# Mutations in a minibinder against a Modestobacter STAS protein

The target was the sulphate transporter/antisigma-factor antagonist STAS from Modestobacter.

Target sequence: MVTSSPSTGPSPVDPSSLAVSVDLPHARVRVAGELDRDSAHHLLEAVEILATRADRSWQLDAADVTFCDAGGLRALTGAHAIAAAHGRSLRLVRRSRPVARLVSLIGEDEVFPPAAPSRRRAARIRCGTTSTP

Starting binder sequence: SPAIDRMMAAIDPAAIAALERLIAEHPDDGDPEQLALFREMLNFFRSARREYSGPMGEGARRDLVSLVVKVYAALYEQFLKNQ

Folding the sequences together gives this model.
Amino acid sequence: MVTSSPSTGPSPVDPSSLAVSVDLPHARVRVAGELDRDSAHHLLEAVEILATRADRSWQLDAADVTFCDAGGLRALTGAHAIAAAHGRSLRLVRRSRPVARLVSLIGEDEVFPPAAPSRRRAARIRCGTTSTP
Amino acid sequence: SPAIDRMMAAIDPAAIAALERLIAEHPDDGDPEQLALFREMLNFFRSARREYSGPMGEGARRDLVSLVVKVYAALYEQFLKNQ
């Protein structure tokens, strides 16, 4: 059984080019359909809802995205930026063929960089001495 | 930013026109995977120009250019492998 529901407010005029649902218990947003410039706001609004959760890792399920162009890519990086602004990470837990294609061309860490703390602090360990007494 | 604008010139109308020509001239017995690649490149680059021309903050603009250049390089490398 397929359930398509309008999970965010005022959406486009036709029967949604992008369907979005929020699974708060799992800190997850699911998207289906066409991810592009015109539908991006649906994804971004849904990801913002996850900010009510304490989970450090938010999940994006894009298994049913049928189309993704540069506008869609911008929406994905924008979704990650929302999570990062709240000190969280966004993980792409499922991906459709169009989404997987773009992510593989770029590298997942370029689209969804790991959370910032490891980039800033871990590097300054001064253990240079090798063979000592 | 002038550096960002210069990088987006790589996805300029001439590059799009070249892809259109490659698709139109693709031989009947040519590699369908290569034709699909050309169409993928064309579709993505048209949408990237549309995004770049639209309103966005300077940081978002820089990030978009960086990703588009990476996509371009990866697709071009696949094109070279197929030749």

Nothing was measured experimentally; all structures and binding effects were computational predictions.

## Ser47→Arg

When Ser47→Arg was introduced into the starting design, predicted binding declined sharply. Ser47, in the binder's second helix, had rested against target Asp69 and Ala70 and hydrogen-bonded to the Ala70 backbone. The mutant could not be placed reliably on the target and was discarded. A site so close to the target's main chain probably lacked room for arginine.

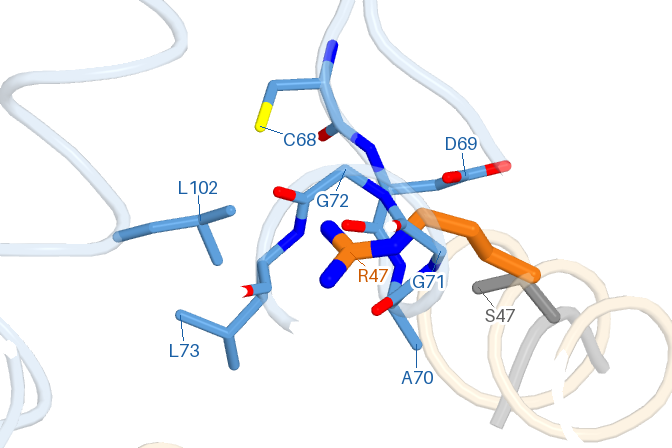
Ser47→Arg overlaid on the earlier pose near target Asp69 and Ala70, with the old side chain gray, the new one orange and target residues blue. In every panel, a dashed line is a polar contact in that particular model; a bond that most other predictions lack is treated as absent in the text.

## Arg50→Pro and Gln78→Arg

Were the starting binder to take on Arg50→Pro and Gln78→Arg, the predicted result would be a large loss of binding. The backbone of binder Arg50 had hydrogen-bonded to target Arg37, and Gln78, in the binder's third helix, to target Arg101. No dependable complex emerged, and the pair was dropped. Proline may have distorted the second helix, although neither mutation was tested alone.

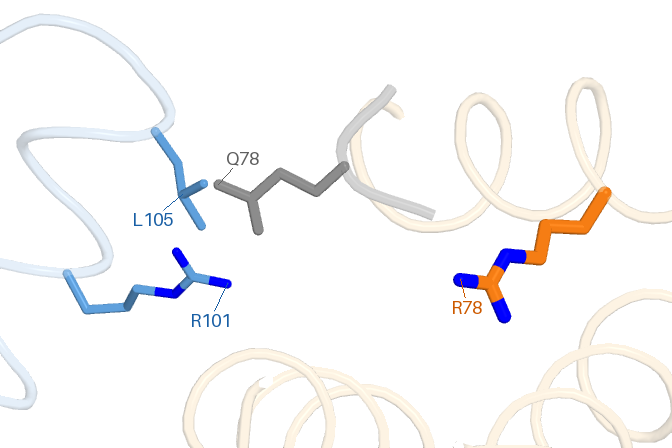
Gln78→Arg superimposed on the earlier pose, with target Arg101 and Leu105.

## Ser47→Tyr and Glu51→His

As modelled, Ser47→Tyr with Glu51→His was a heavy loss for binding and was not kept. Glu51, one helical turn from Ser47 in the binder, had contacted target Arg37 and Gly71 and formed a salt bridge with target Arg74. The mutant's binding mode was uncertain. Crowding by the tyrosine ring and removal of the negative charge were both plausible causes.

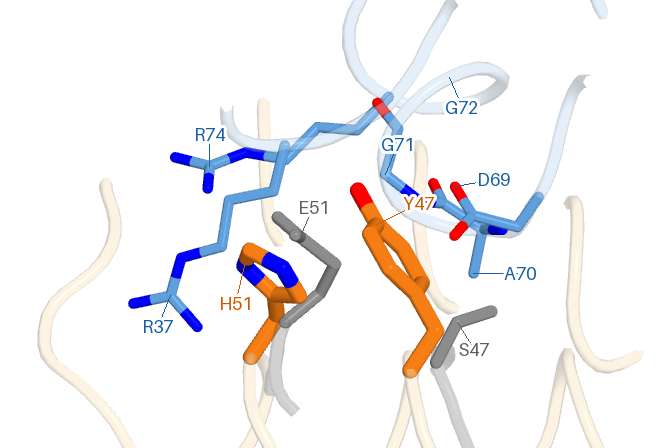
Ser47→Tyr and Glu51→His overlaid on the earlier pose, with target Arg37, Asp69, Ala70 and Arg74.

## Phe44→His and Ser47→Val

The Phe44→His and Ser47→Val mutations together greatly reduced predicted affinity. Phe44, in the binder's second helix, had lain against target Asp69, Ala70, Leu73 and Leu102. Histidine offered a more polar ring to this largely nonpolar patch, while valine replaced the serine hydroxyl with branched bulk. Either could have explained the lack of a well-defined complex, and the starting design was retained.

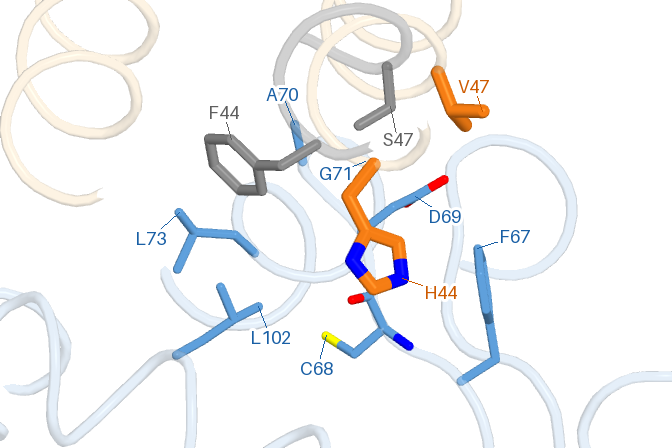
Phe44→His and Ser47→Val laid onto the earlier pose, with target Asp69, Ala70, Leu73 and Leu102.

## Glu51→Lys

When Glu51→Lys was introduced alone, computed binding fell steeply, and the mutation was rejected. The binder's glutamate had paired with target Arg74 and lain beside target Arg37. Lysine presumably turned attraction to these arginines into repulsion, though the mutant's position was too uncertain to show new contacts.

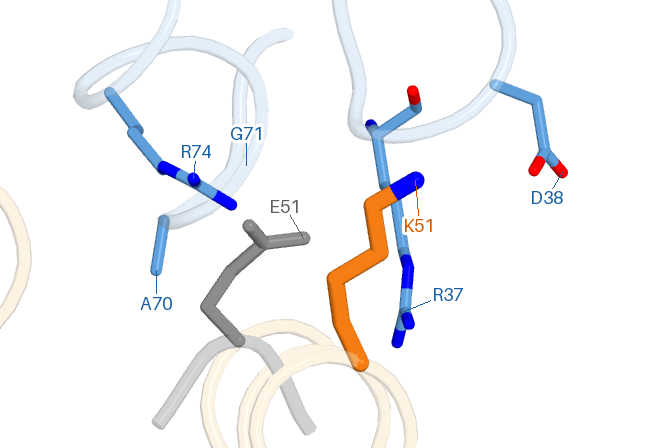
Glu51→Lys overlaid on the earlier pose, with target Arg37, Gly71 and Arg74.

## Phe44→Trp and Glu51→Gln

Were the binder to adopt Phe44→Trp and Glu51→Gln, much weaker binding would be expected. Tryptophan may have been too large for the patch around target Leu73, and neutral glutamine could not preserve the salt bridge to target Arg74. The two effects were not separated, and no reliable bound arrangement was found. The starting design remained the best so far.

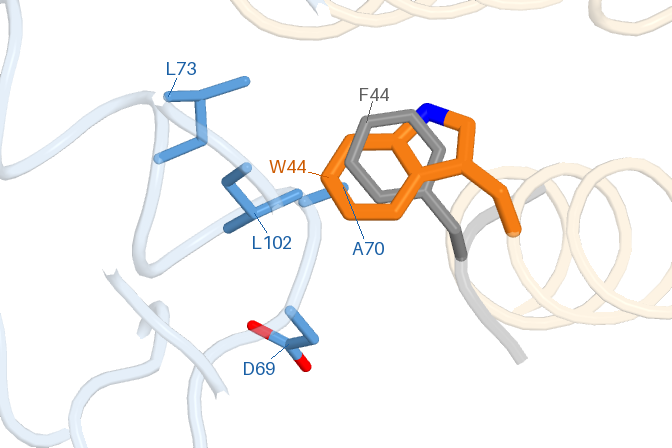
Phe44→Trp beside target Asp69, Ala70, Leu73 and Leu102.

## Leu75→Tyr

Judged by the prediction, Leu75→Tyr made little difference to binding. Both side chains contacted target Leu105 from the binder's third helix, suggesting that the aromatic ring could substitute for leucine's nonpolar surface. Binder Met56 lost contact with target Arg74 at no evident cost. The mutation was not carried forward.

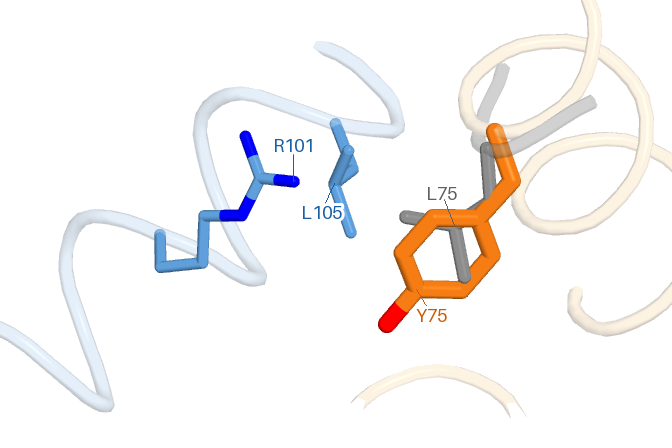
Leu75→Tyr near target Arg101 and Leu105, with the old binder laid onto the new pose.

## Ala74→Ser

The Ala74→Ser mutation greatly enhanced predicted affinity, and this mutant became the best design so far. Ala74, in the binder's third helix, had rested against target Leu105. Serine kept that contact and added a hydrogen bond to the Leu105 backbone, so the gain plausibly came from satisfying a main-chain polar group with little added bulk.

Elsewhere, binder Leu37 reached target Leu105, and binder Glu51 hydrogen-bonded to the backbone of target Gly71, which may also have contributed. Binder Phe44 lost contact with target Asp69 and Leu102, as did binder Met56 with target Arg74.

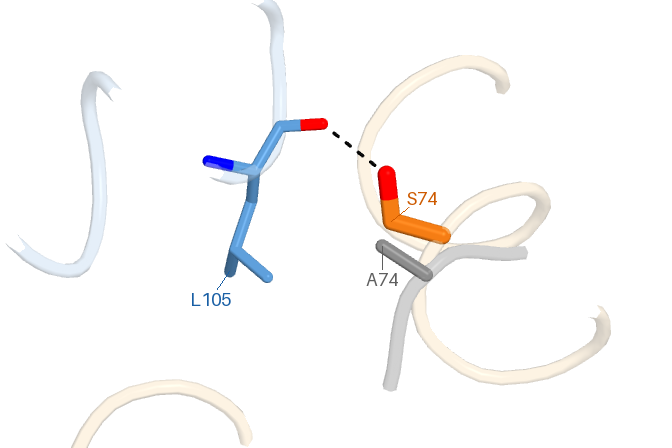
Ala74→Ser beside target Leu105.

## Asn43→Asp

When Asn43→Asp was added to the Ser74 design, modelled binding declined severely, and the mutation was discarded. Asn43, in the binder's second helix, had leaned on target Phe67, whereas aspartate found no consistent partner, perhaps because a charge was poorly suited to an aromatic neighbour.

Binder Glu33 also lost its salt bridges to target Arg97 and Arg101, and binder Leu37 separated from that same Arg101. Contacts gained by binder Phe44, Ser47 and Arg50 evidently did not compensate.

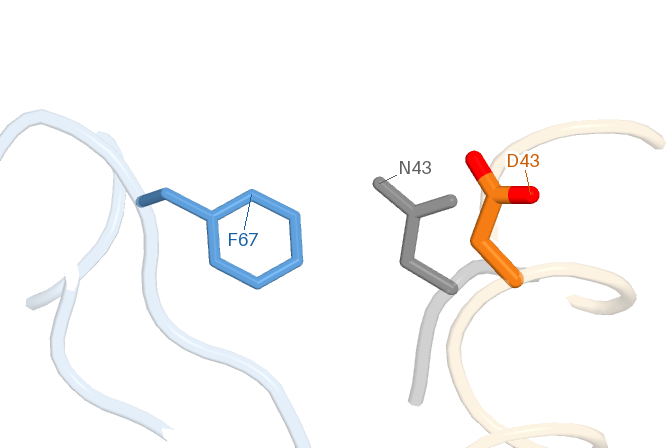
Asn43→Asp beside target Phe67.

## Phe44→Gln and Leu67→Met

Were the best design so far to acquire Phe44→Gln and Leu67→Met, a large loss of binding would be expected. Binder Phe44 had contacted target Ala70 and Leu73, while binder Leu67 met target Leu73 and Arg74 from the third helix. A polar amide and a more flexible chain may have loosened this shared hydrophobic packing, but their contributions were unresolved. The mutant lacked a credible bound structure and was dropped.

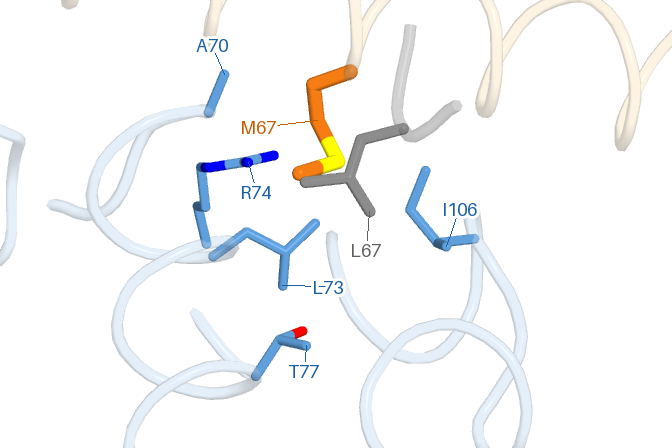
Leu67→Met with target Leu73, Arg74, Thr77 and Ile106.

## Leu37→Phe

On the computed evidence, Leu37→Phe was a loss for binding, so leucine was kept. From the binder's second helix, both residues contacted target Arg101 and Leu105, and in the mutant binder Phe44 also regained target Leu102. The contacts did not explain the decline.

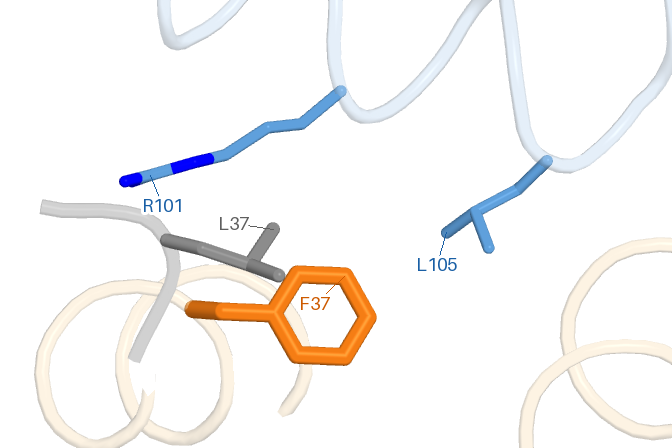
Leu37→Phe beside target Arg101 and Leu105.

## Ala60→Ser

The Ala60→Ser mutation was roughly neutral for predicted affinity and was not retained. Ala60, in the binder's third helix, only grazed target Arg74, and serine did the same. Unlike the hydroxyl at binder position 74, this one made no hydrogen bond to the target.

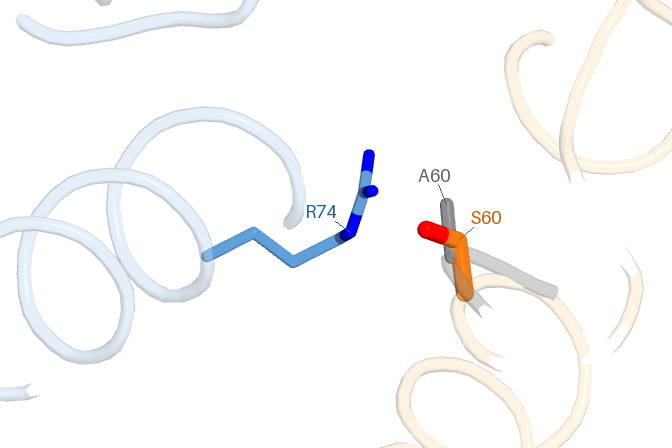
Ala60→Ser near target Arg74.

## Phe44→Lys and Ser74→Ile

When Phe44→Lys and Ser74→Ile were introduced together, predicted binding dropped far below that of the best design so far. Lysine put a charge where phenylalanine had covered target Ala70 and Leu73, and isoleucine removed the hydroxyl available to the backbone of target Leu105. Either change might have been responsible. No trustworthy orientation on the target was obtained, and neither was kept.

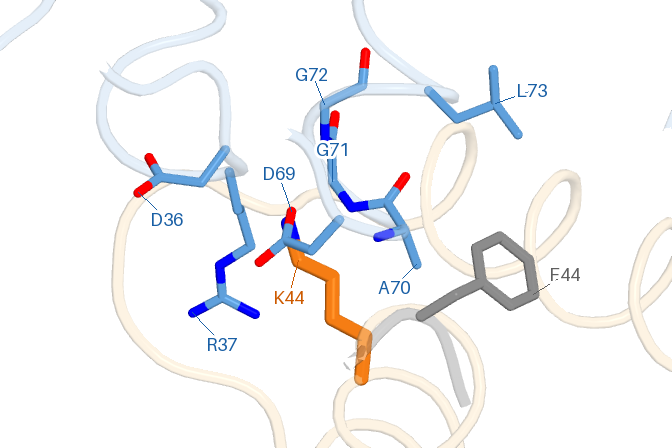
Phe44→Lys superimposed on the earlier pose, with target Asp69, Ala70 and Leu73.

## Glu40→Asp and Gln78→Arg

Were the Ser74 design to take on Glu40→Asp and Gln78→Arg, the predicted result would be improved binding. Both were carried forward into a new best design so far. Glu40, in the binder's second helix, had touched target Pro98 and Arg101 and formed a salt bridge with the latter. Aspartate kept only the salt bridge, while binder Ala36 gained contact with target Arg101.

Binder residue 78 merely brushed target Leu105 before and after. The shorter acid may have let the helix settle closer, but the gain could not be assigned to either mutation. Tolerance of Arg78 here suggested that proline had caused the earlier loss with Arg50→Pro and Gln78→Arg.

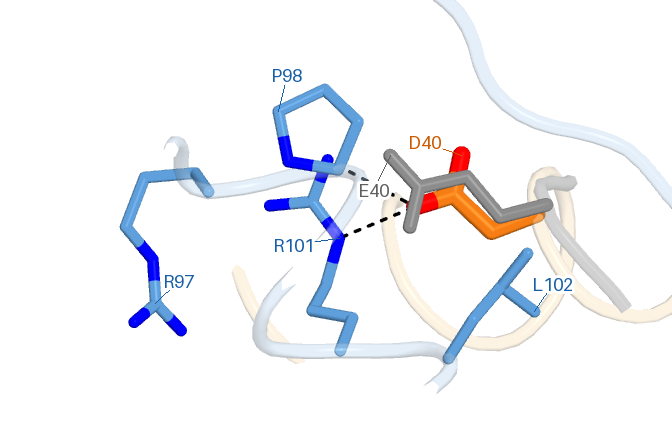
Glu40→Asp with target Arg97, Pro98, Arg101 and Leu102.

## Ala60→Glu

As computed, Ala60→Glu was of little consequence for binding and was not adopted. Glutamate converted a glancing contact with target Arg74 into a salt bridge. That arginine was already paired with binder Glu51, so another acid may have added too little to outweigh the cost of ordering and desolvating it.

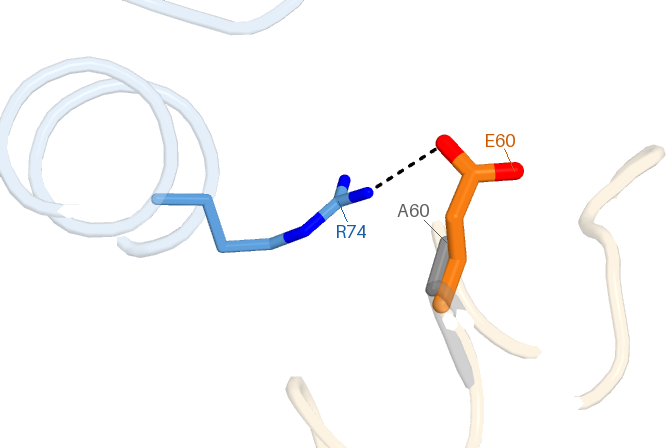
Ala60→Glu near target Arg74.

## Leu64→Trp

The Leu64→Trp mutation reduced predicted affinity and was rejected. Leu64, in the binder's third helix, had lain against target Arg74, and tryptophan additionally reached target Ala70. Binder Asn43 and Phe44 gained contact with target Phe67 and Leu102, respectively.

However, binder Glu51 lost its hydrogen bond to target Gly71 as it moved away from the like-charged target Asp69. Binder Leu67 also left target Arg74, and binder Arg50 approached the similarly positive target Arg37. The large ring probably displaced more useful interactions than it supplied.

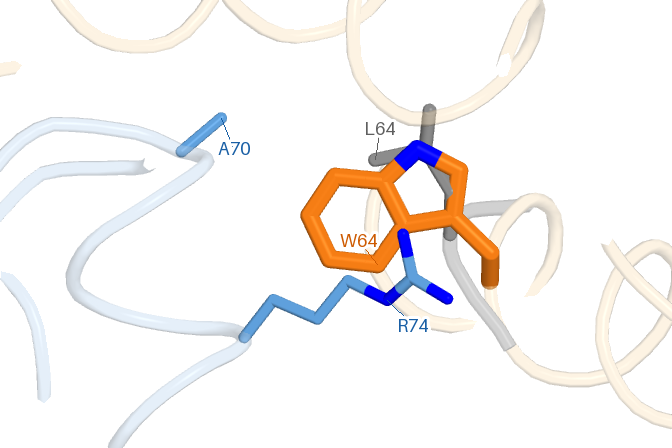
Leu64→Trp beside target Ala70 and Arg74.

## The design carrying Glu40→Asp, Ala74→Ser and Gln78→Arg

The best design overall combined these three mutations and was predicted to bind far better than the starting design, with a confidently modelled interface.

Final binder sequence: SPAIDRMMAAIDPAAIAALERLIAEHPDDGDPEQLALFRDMLNFFRSARREYSGPMGEGARRDLVSLVVKVYASLYERFLKNQ

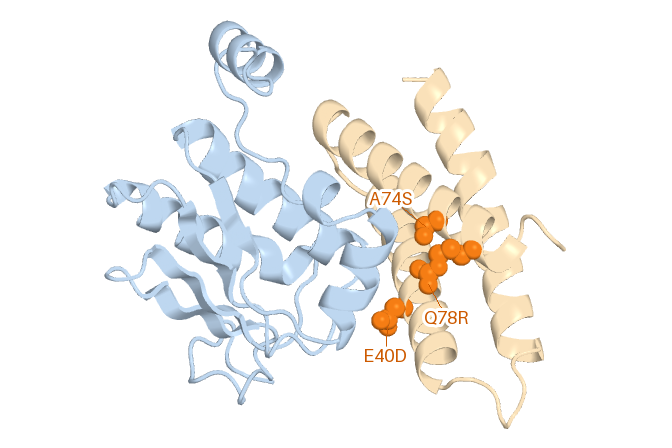
The final complex, with the target pale blue, the binder pale orange and side chains that differ from the start as orange spheres.

The predictions favored a binder whose second and third helices presented nonpolar side chains flanked by complementary charges. Binder Leu37 and Met41 covered target Leu105, binder Phe44 and Leu67 covered target Leu73, and binder Leu64 lay along target Arg74. Acids at binder positions 33 and 40 served the target's Arg97 and Arg101 patch, binder Glu51 paired with target Arg74, and binder Lys70 with target Glu110. Where the binder approached the backbone of target Ala70 and Leu105, small hydrogen-bonding serines at positions 47 and 74 were preferred.

The predictions disfavored arginine at binder position 47, a positive charge at 51, aspartate at 43 and larger aromatic residues at 37 and 64. They also supported keeping Phe44 and avoiding proline at 50, although those positions were changed only alongside others. The replacements tried at 60 and 75 were tolerated but offered no computed advantage.